# Side-chain swaps in a minibinder against a YbjN domain-containing protein

The target was the YbjN domain-containing protein from *Sphingomonas parva*.

Target sequence: MIFATALFAWLTLAGTPDAREEAIRSTQGDVEGYAYDTNVGLRRNGVTWGIVDAVGAGRCRTKFLLEEDHAVTVDWSAVTGVRGVKYEVELLARKPADTVAFELDLEDQARNFGEVFAYLVDACRG

Starting binder: DELVERQLETQAQLIEQYLEAVEAAESGEGTEEEAREALERVLASARRFVPKEEYALEREAAQ

All structures and binding effects here are model predictions, and experiments might show something different.

## The two helices and their partners

Under L14E+E53K, the binder's predicted affinity moved sharply downward. Binder L14, in helix 1, had packed against target D105, while E53, in helix 2, only grazed target Y36. The mutant could not be placed reliably. A new carboxylate beside D105 may have been repelled, although the charge reversal at 53 could also have contributed.

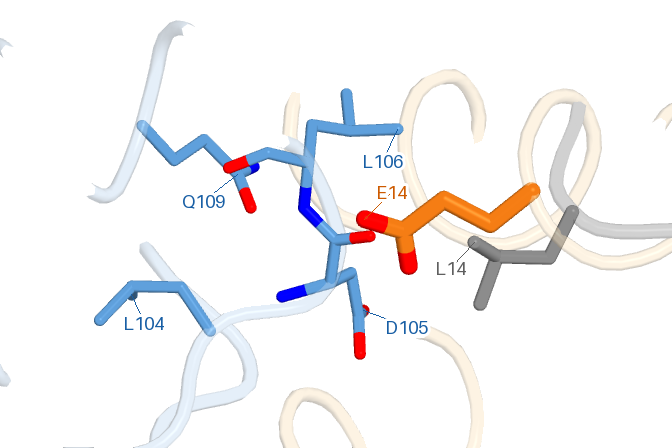
L14E overlaid on the earlier pose near target D105 and L106, with the old side chain gray, the new one orange and target residues blue. These views use one predicted model apiece and draw its polar contacts as dashes; the description keeps to bonds found in a majority of the models.

The modelled effect of Y18F+V50L on binding was strongly negative. Binder Y18 had no lasting contact with the target, whereas V50 lay against target G50 and V52. No dependable pose emerged, and the old contacts did not reveal why two such conservative swaps cost so much.

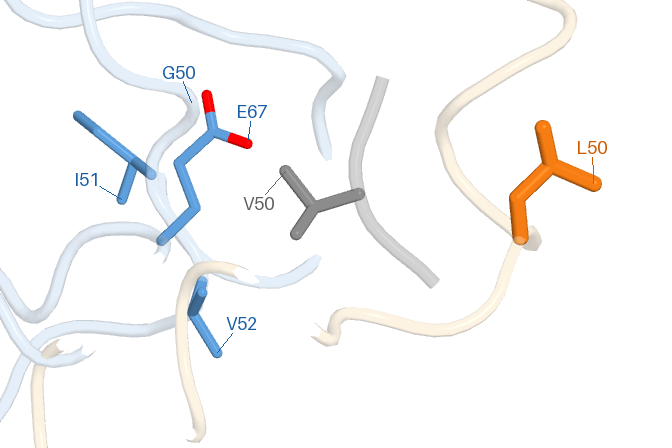
V50L overlaid on the earlier pose near target G50 and V52.

The E37N+R59S mutant lost predicted affinity. Binder E37 had been outside the interface, but R59 had formed a salt bridge with target D53 and packed against target L65. Serine is short and uncharged, so losing that bridge was a plausible cause, though the mutant's pose was uncertain.

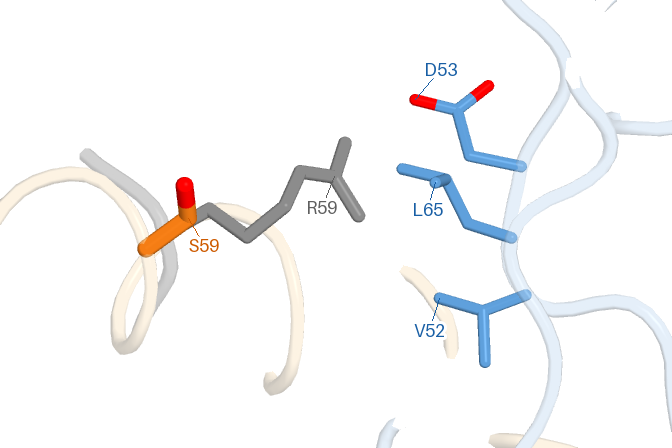
R59S beside target V52, D53 and L65.

According to the structural model, S45K+K52F greatly decreased binding. Binder S45 had hydrogen-bonded to target N39 and D105, and K52 to the backbone of target A35, T38 and I51. Lysine may have been too long for the first site, and phenylalanine had no side-chain donor for the second. No convincing complex was found, and the starting binder remained the working design.

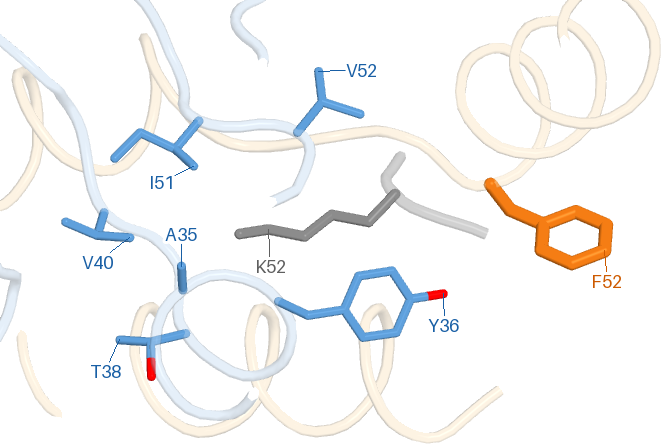
K52F overlaid on the earlier pose among target A35, Y36, T38 and I51.

## Around target Y87, Y36 and E67

Carrying R41K+V50Y, the binder was expected to attach much more firmly, and this mutant became the working design. Binder R41 had packed against target Y87 and hydrogen-bonded to it. K41 kept the packing but reached target D105, bonding to its backbone. Y50 made no persistent contact, giving up those of valine.

Elsewhere, binder R48 left target E103 for N39 and G50, and binder Q7 gained a hydrogen bond to target N39. This rearrangement may have helped, but neither swap could be credited alone.

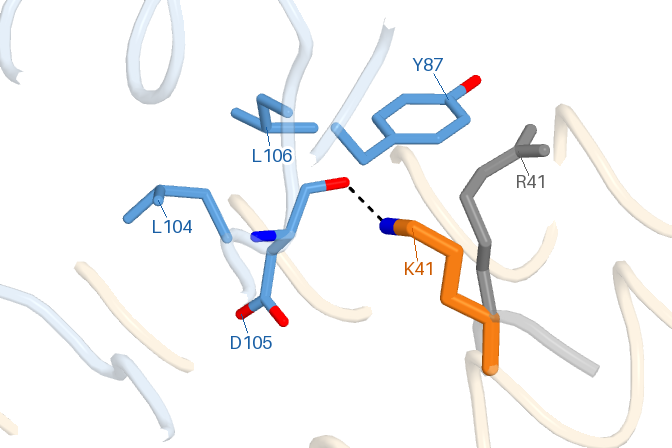
R41K beside target Y87 and D105.

With Q17E+A56V+R59M, computed affinity fell far below that of the working design. Binder Q17 had only brushed target Y87 and L106, while A56 and R59 both lay against target Y36. Methionine could not retain the salt bridge from 59 to target D53, and valine may have crowded Y36. Without a reliable pose, both explanations were tentative.

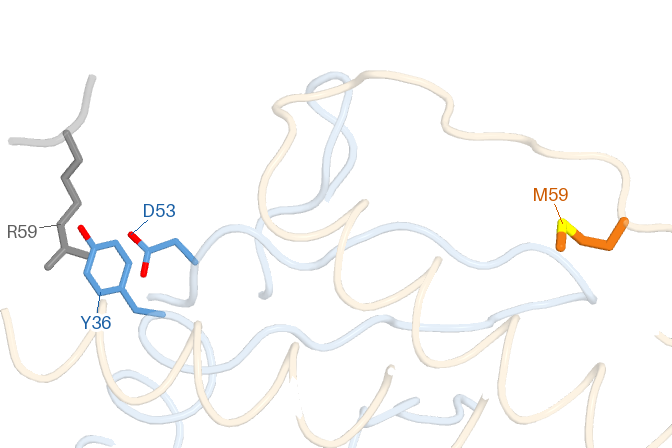
R59M overlaid on the earlier pose near target Y36 and D53.

Under L3M+L14F, predicted affinity dropped steeply. Binder L3 had been in marginal contact with target Y36 and D37, and L14 had packed against target D105. Both swaps were hydrophobic, yet the model could not settle on a complex. Together with L14E, this suggested that leucine suited position 14, although neither swap there was tested alone.

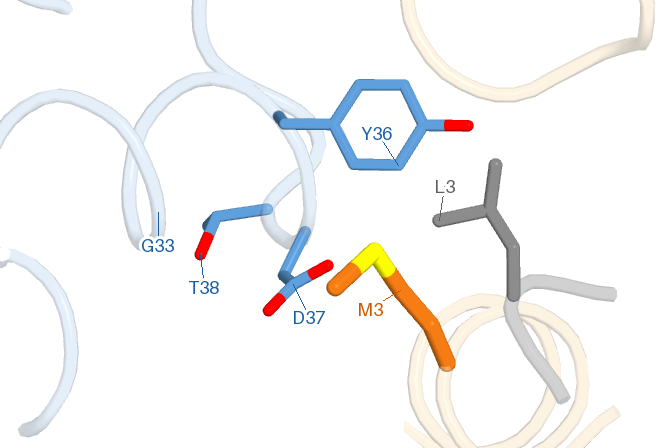
L3M overlaid on the earlier pose near target Y36 and D37.

The computed effect of Q17S+P51V on binding was about neutral, and the swaps were not kept. Binder S17 lost the faint contacts of glutamine. P51 had rested on target E67, whereas V51 only skimmed E67 and target V52. Binder K41 gained a bond to the backbone of target L104, while K52 stopped packing against target V52. These small changes may have been unimportant or may have cancelled.

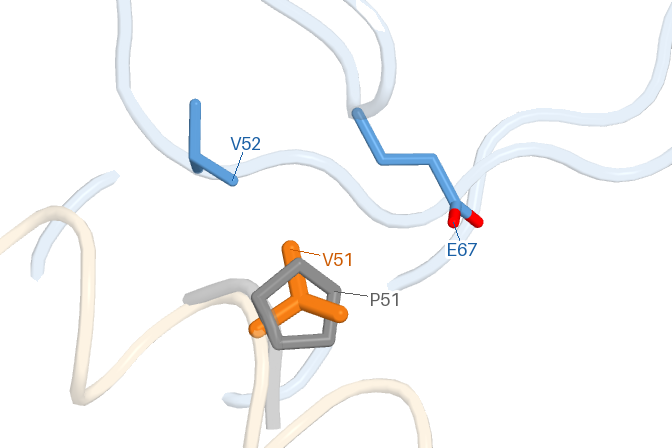
P51V beside target V52 and E67.

The S45G+R59S mutant lost much of its predicted affinity and had no trustworthy pose. Glycine removed the hydroxyl that binder S45 offered to target N39 and D105, and it also tends to destabilize helices. Serine at 59 again gave up the salt bridge to target D53. Either loss could have loosened helix 2.

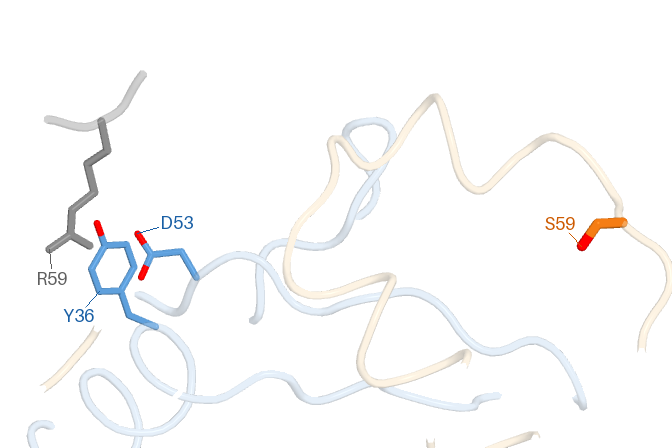
R59S overlaid on the earlier pose near target Y36 and D53.

## From target L106 to D53

According to the model, T10V+K41R increased binding, and the mutant became the working design. Binder V10 packed against target D105 and L106 as threonine had, but replacing a hydroxyl with a methyl plausibly suited the leucine better. The restored R41 exchanged lysine's contacts with target D105 for a hydrogen bond to Y87. Binder Q7 also switched its hydrogen bond from target N39 to D105.

Of the earlier R41K+V50Y pair, only Y50 now remained, so lysine was not essential to an improved prediction.

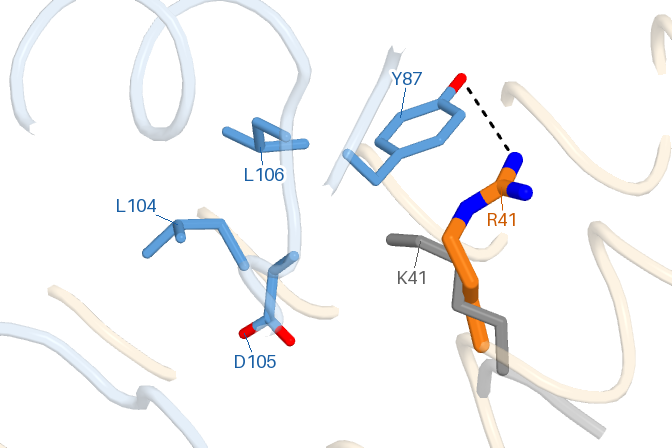
K41R beside target Y87 and D105.

Carrying R41Y+Y55F, the binder was predicted to attach far less firmly. Binder Y41 still packed against target Y87, and F55 against target Y36, V52 and D53. However, the hydrogen bonds from 41 to Y87 and from 55 to D53 both disappeared, as did the contact of binder A56 with Y36. Packing alone apparently did not replace the polar contacts, even with a new backbone bond from binder F49 to target N39.

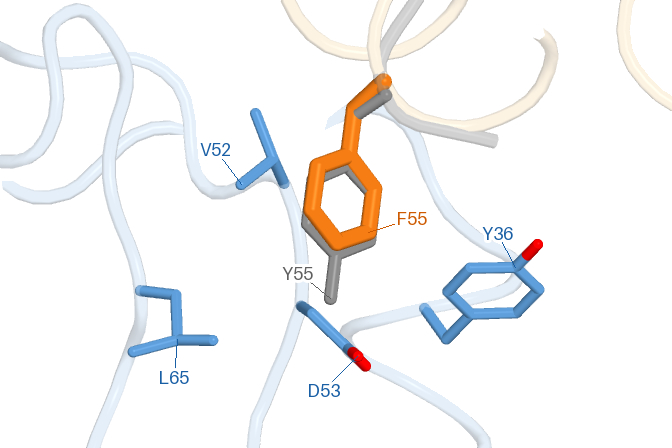
Y55F beside target Y36, V52 and D53.

With R41A+R48E, modelled affinity decreased greatly, and no pose was well supported. Alanine removed the side chain with which binder R41 had engaged target Y87. Binder R48 had lain across target V40 and G50 and formed a salt bridge with D105. Glutamate there probably turned attraction into repulsion.

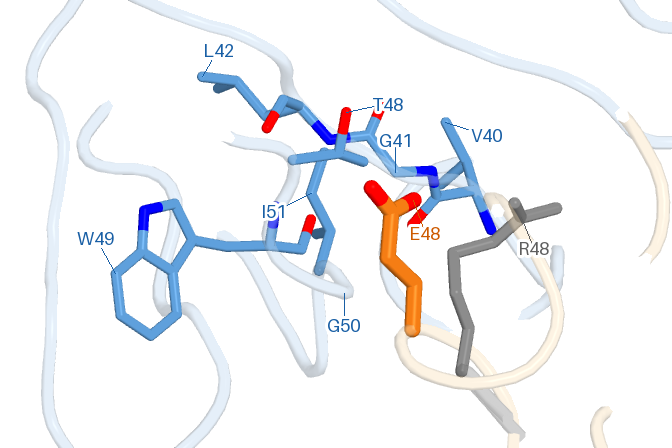
R48E overlaid on the earlier pose near target V40, G41 and G50.

Under Q13I+R36E+Y55H, predicted affinity moved upward, and all three swaps entered the working design. Binder I13 packed against target L106 as glutamine had, now offering a fully nonpolar surface. H55 gave up tyrosine's contact with target Y36 but kept the packing on V52 and D53 and the hydrogen bond to D53. Binder position 36 had no regular target contact before or after, and Q7 returned its hydrogen bond to target N39. Better hydrophobic matching at L106 was one possible reason for the gain.

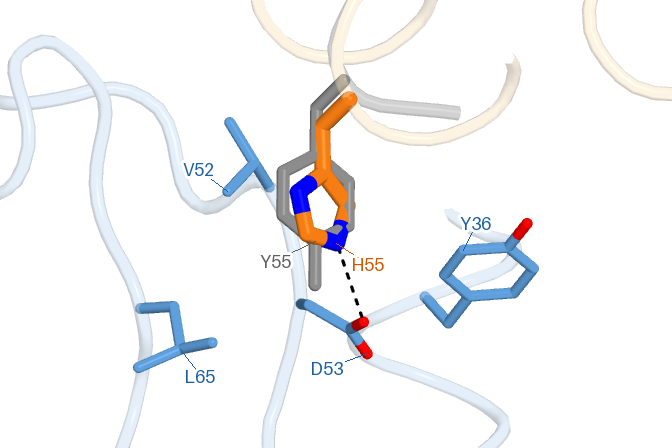
Y55H beside target Y36, V52 and D53.

## Along helix 2

The predicted effect of R48A+P51A on binding was strongly negative. Binder R48 had hydrogen-bonded to target N39, packed against V40 and G50, and paired with D105. A48 merely touched N39. Since A51 retained proline's contact with target E67, the missing arginine was the likelier cause, although packing also shifted elsewhere.

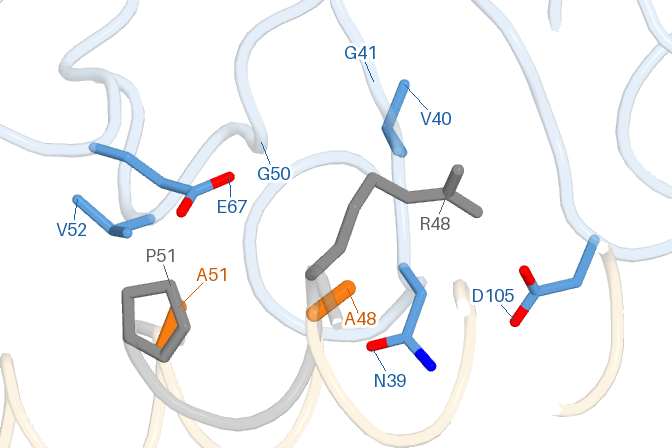
R48A+P51A with target N39, V40, G50, E67 and D105.

The I13A+R48Y mutant suffered a large loss of computed affinity, and its placement was uncertain. Alanine shortened the side chain that binder I13 had laid against target L106. Tyrosine supplied bulk at 48 but no positive charge for target D105, which was consistent with a need for more than size there.

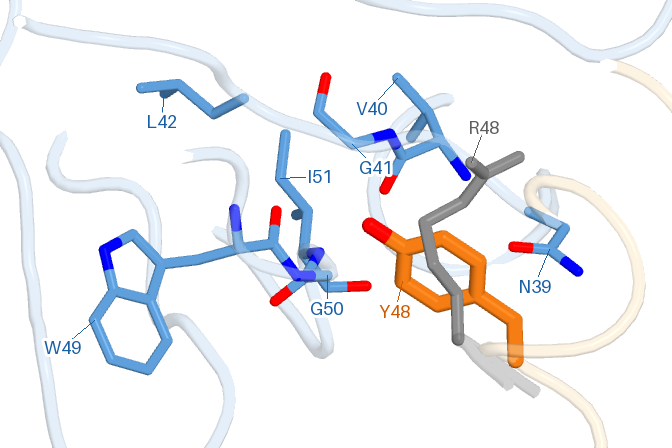
R48Y overlaid on the earlier pose near target N39, V40 and G50.

In the structural model, L3M+R41I decreased binding. Binder M3 packed against target Y36, where leucine had contacted D37, and Q7 again moved its hydrogen bond from target N39 to D105. I41 still touched target Y87 but could not hydrogen-bond to it. As with Y41, packing without a polar bond may have been insufficient.

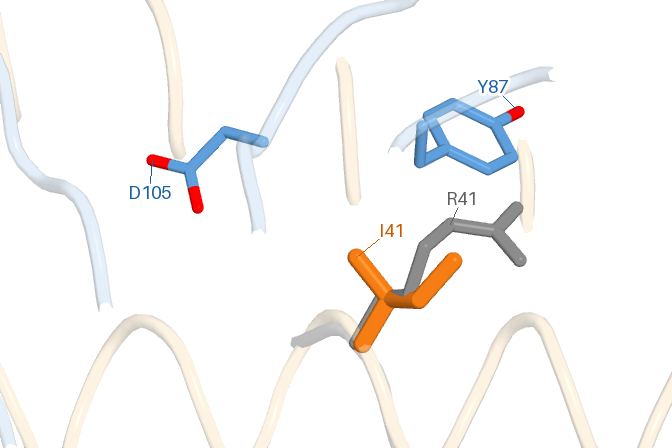
R41I beside target Y87 and D105.

Carrying R48K+R59K, the binder was expected to attach less firmly. Both salt bridges, to target D105 and D53, survived. Binder K48 nevertheless lost the hydrogen bond to target N39 and the packing on V40, while K59 lost contact with target Y36. Arginine's broad, flat guanidinium group seemed to contribute more than charge at one or both sites.

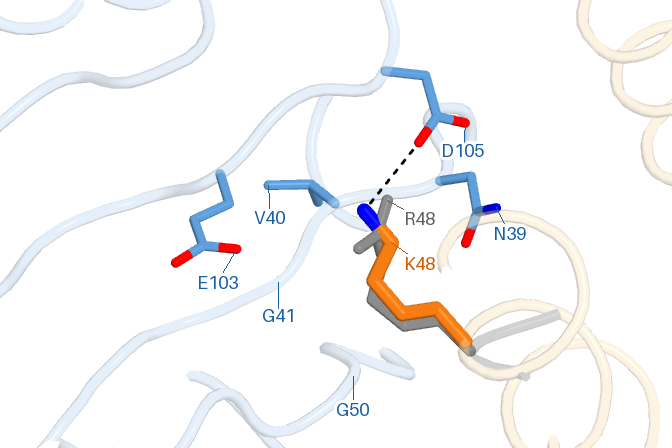
R48K beside target N39, V40, G50 and D105.

With Q17E+H55R, predicted affinity decreased relative to the working design. Binder E17 remained at the fringe of target Y87 and L106. R55 kept histidine's packing and turned its hydrogen bond with target D53 into a salt bridge. The contacts did not explain the loss, but an extra salt bridge evidently did not guarantee a better prediction.

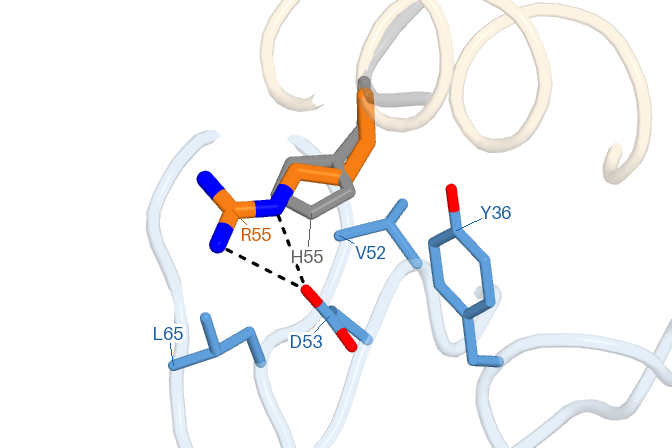
H55R beside target V52 and D53.

## What the target wants from a binder

The best design was the one produced by Q13I+R36E+Y55H. It differed from the start by T10V+Q13I+R36E+V50Y+Y55H and had a confidently modelled interface and much stronger predicted binding.

Final binder: DELVERQLEVQAILIEQYLEAVEAAESGEGTEEEAEEALERVLASARRFYPKEEHALEREAAQ

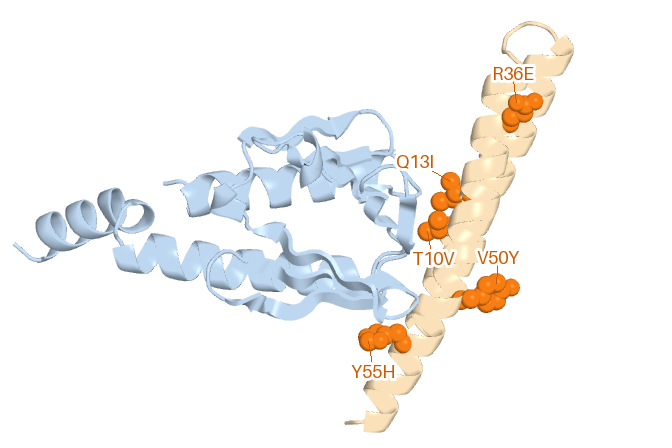
The final complex, with the target pale blue, the binder pale orange and the side chains changed from the start as orange spheres.

Because every mutant combined swaps, the preferences at individual positions were inferences. On helix 1, the predictions favored aliphatic side chains facing target D105 and L106: valine at 10, isoleucine at 13 and leucine at 14.

On helix 2, they favored polar side chains able to make specific bonds. Binder R41 engaged target Y87, the small S45 and the long R48 both engaged N39 and D105, and K52 bonded to the target backbone around A35 to T38 and at I51. Target D53 was served by a hydrogen-bonding ring at 55 and arginine at 59. Binder Y50 accompanied the largest gain, though its contacts did not show why.

The predictions disfavored acidic residues facing target D105, shortened side chains at 48 or 59, and swaps that kept packing while discarding a hydrogen bond. Even replacing both R48 and R59 with lysine, which preserved their charges, weakened the modelled binding.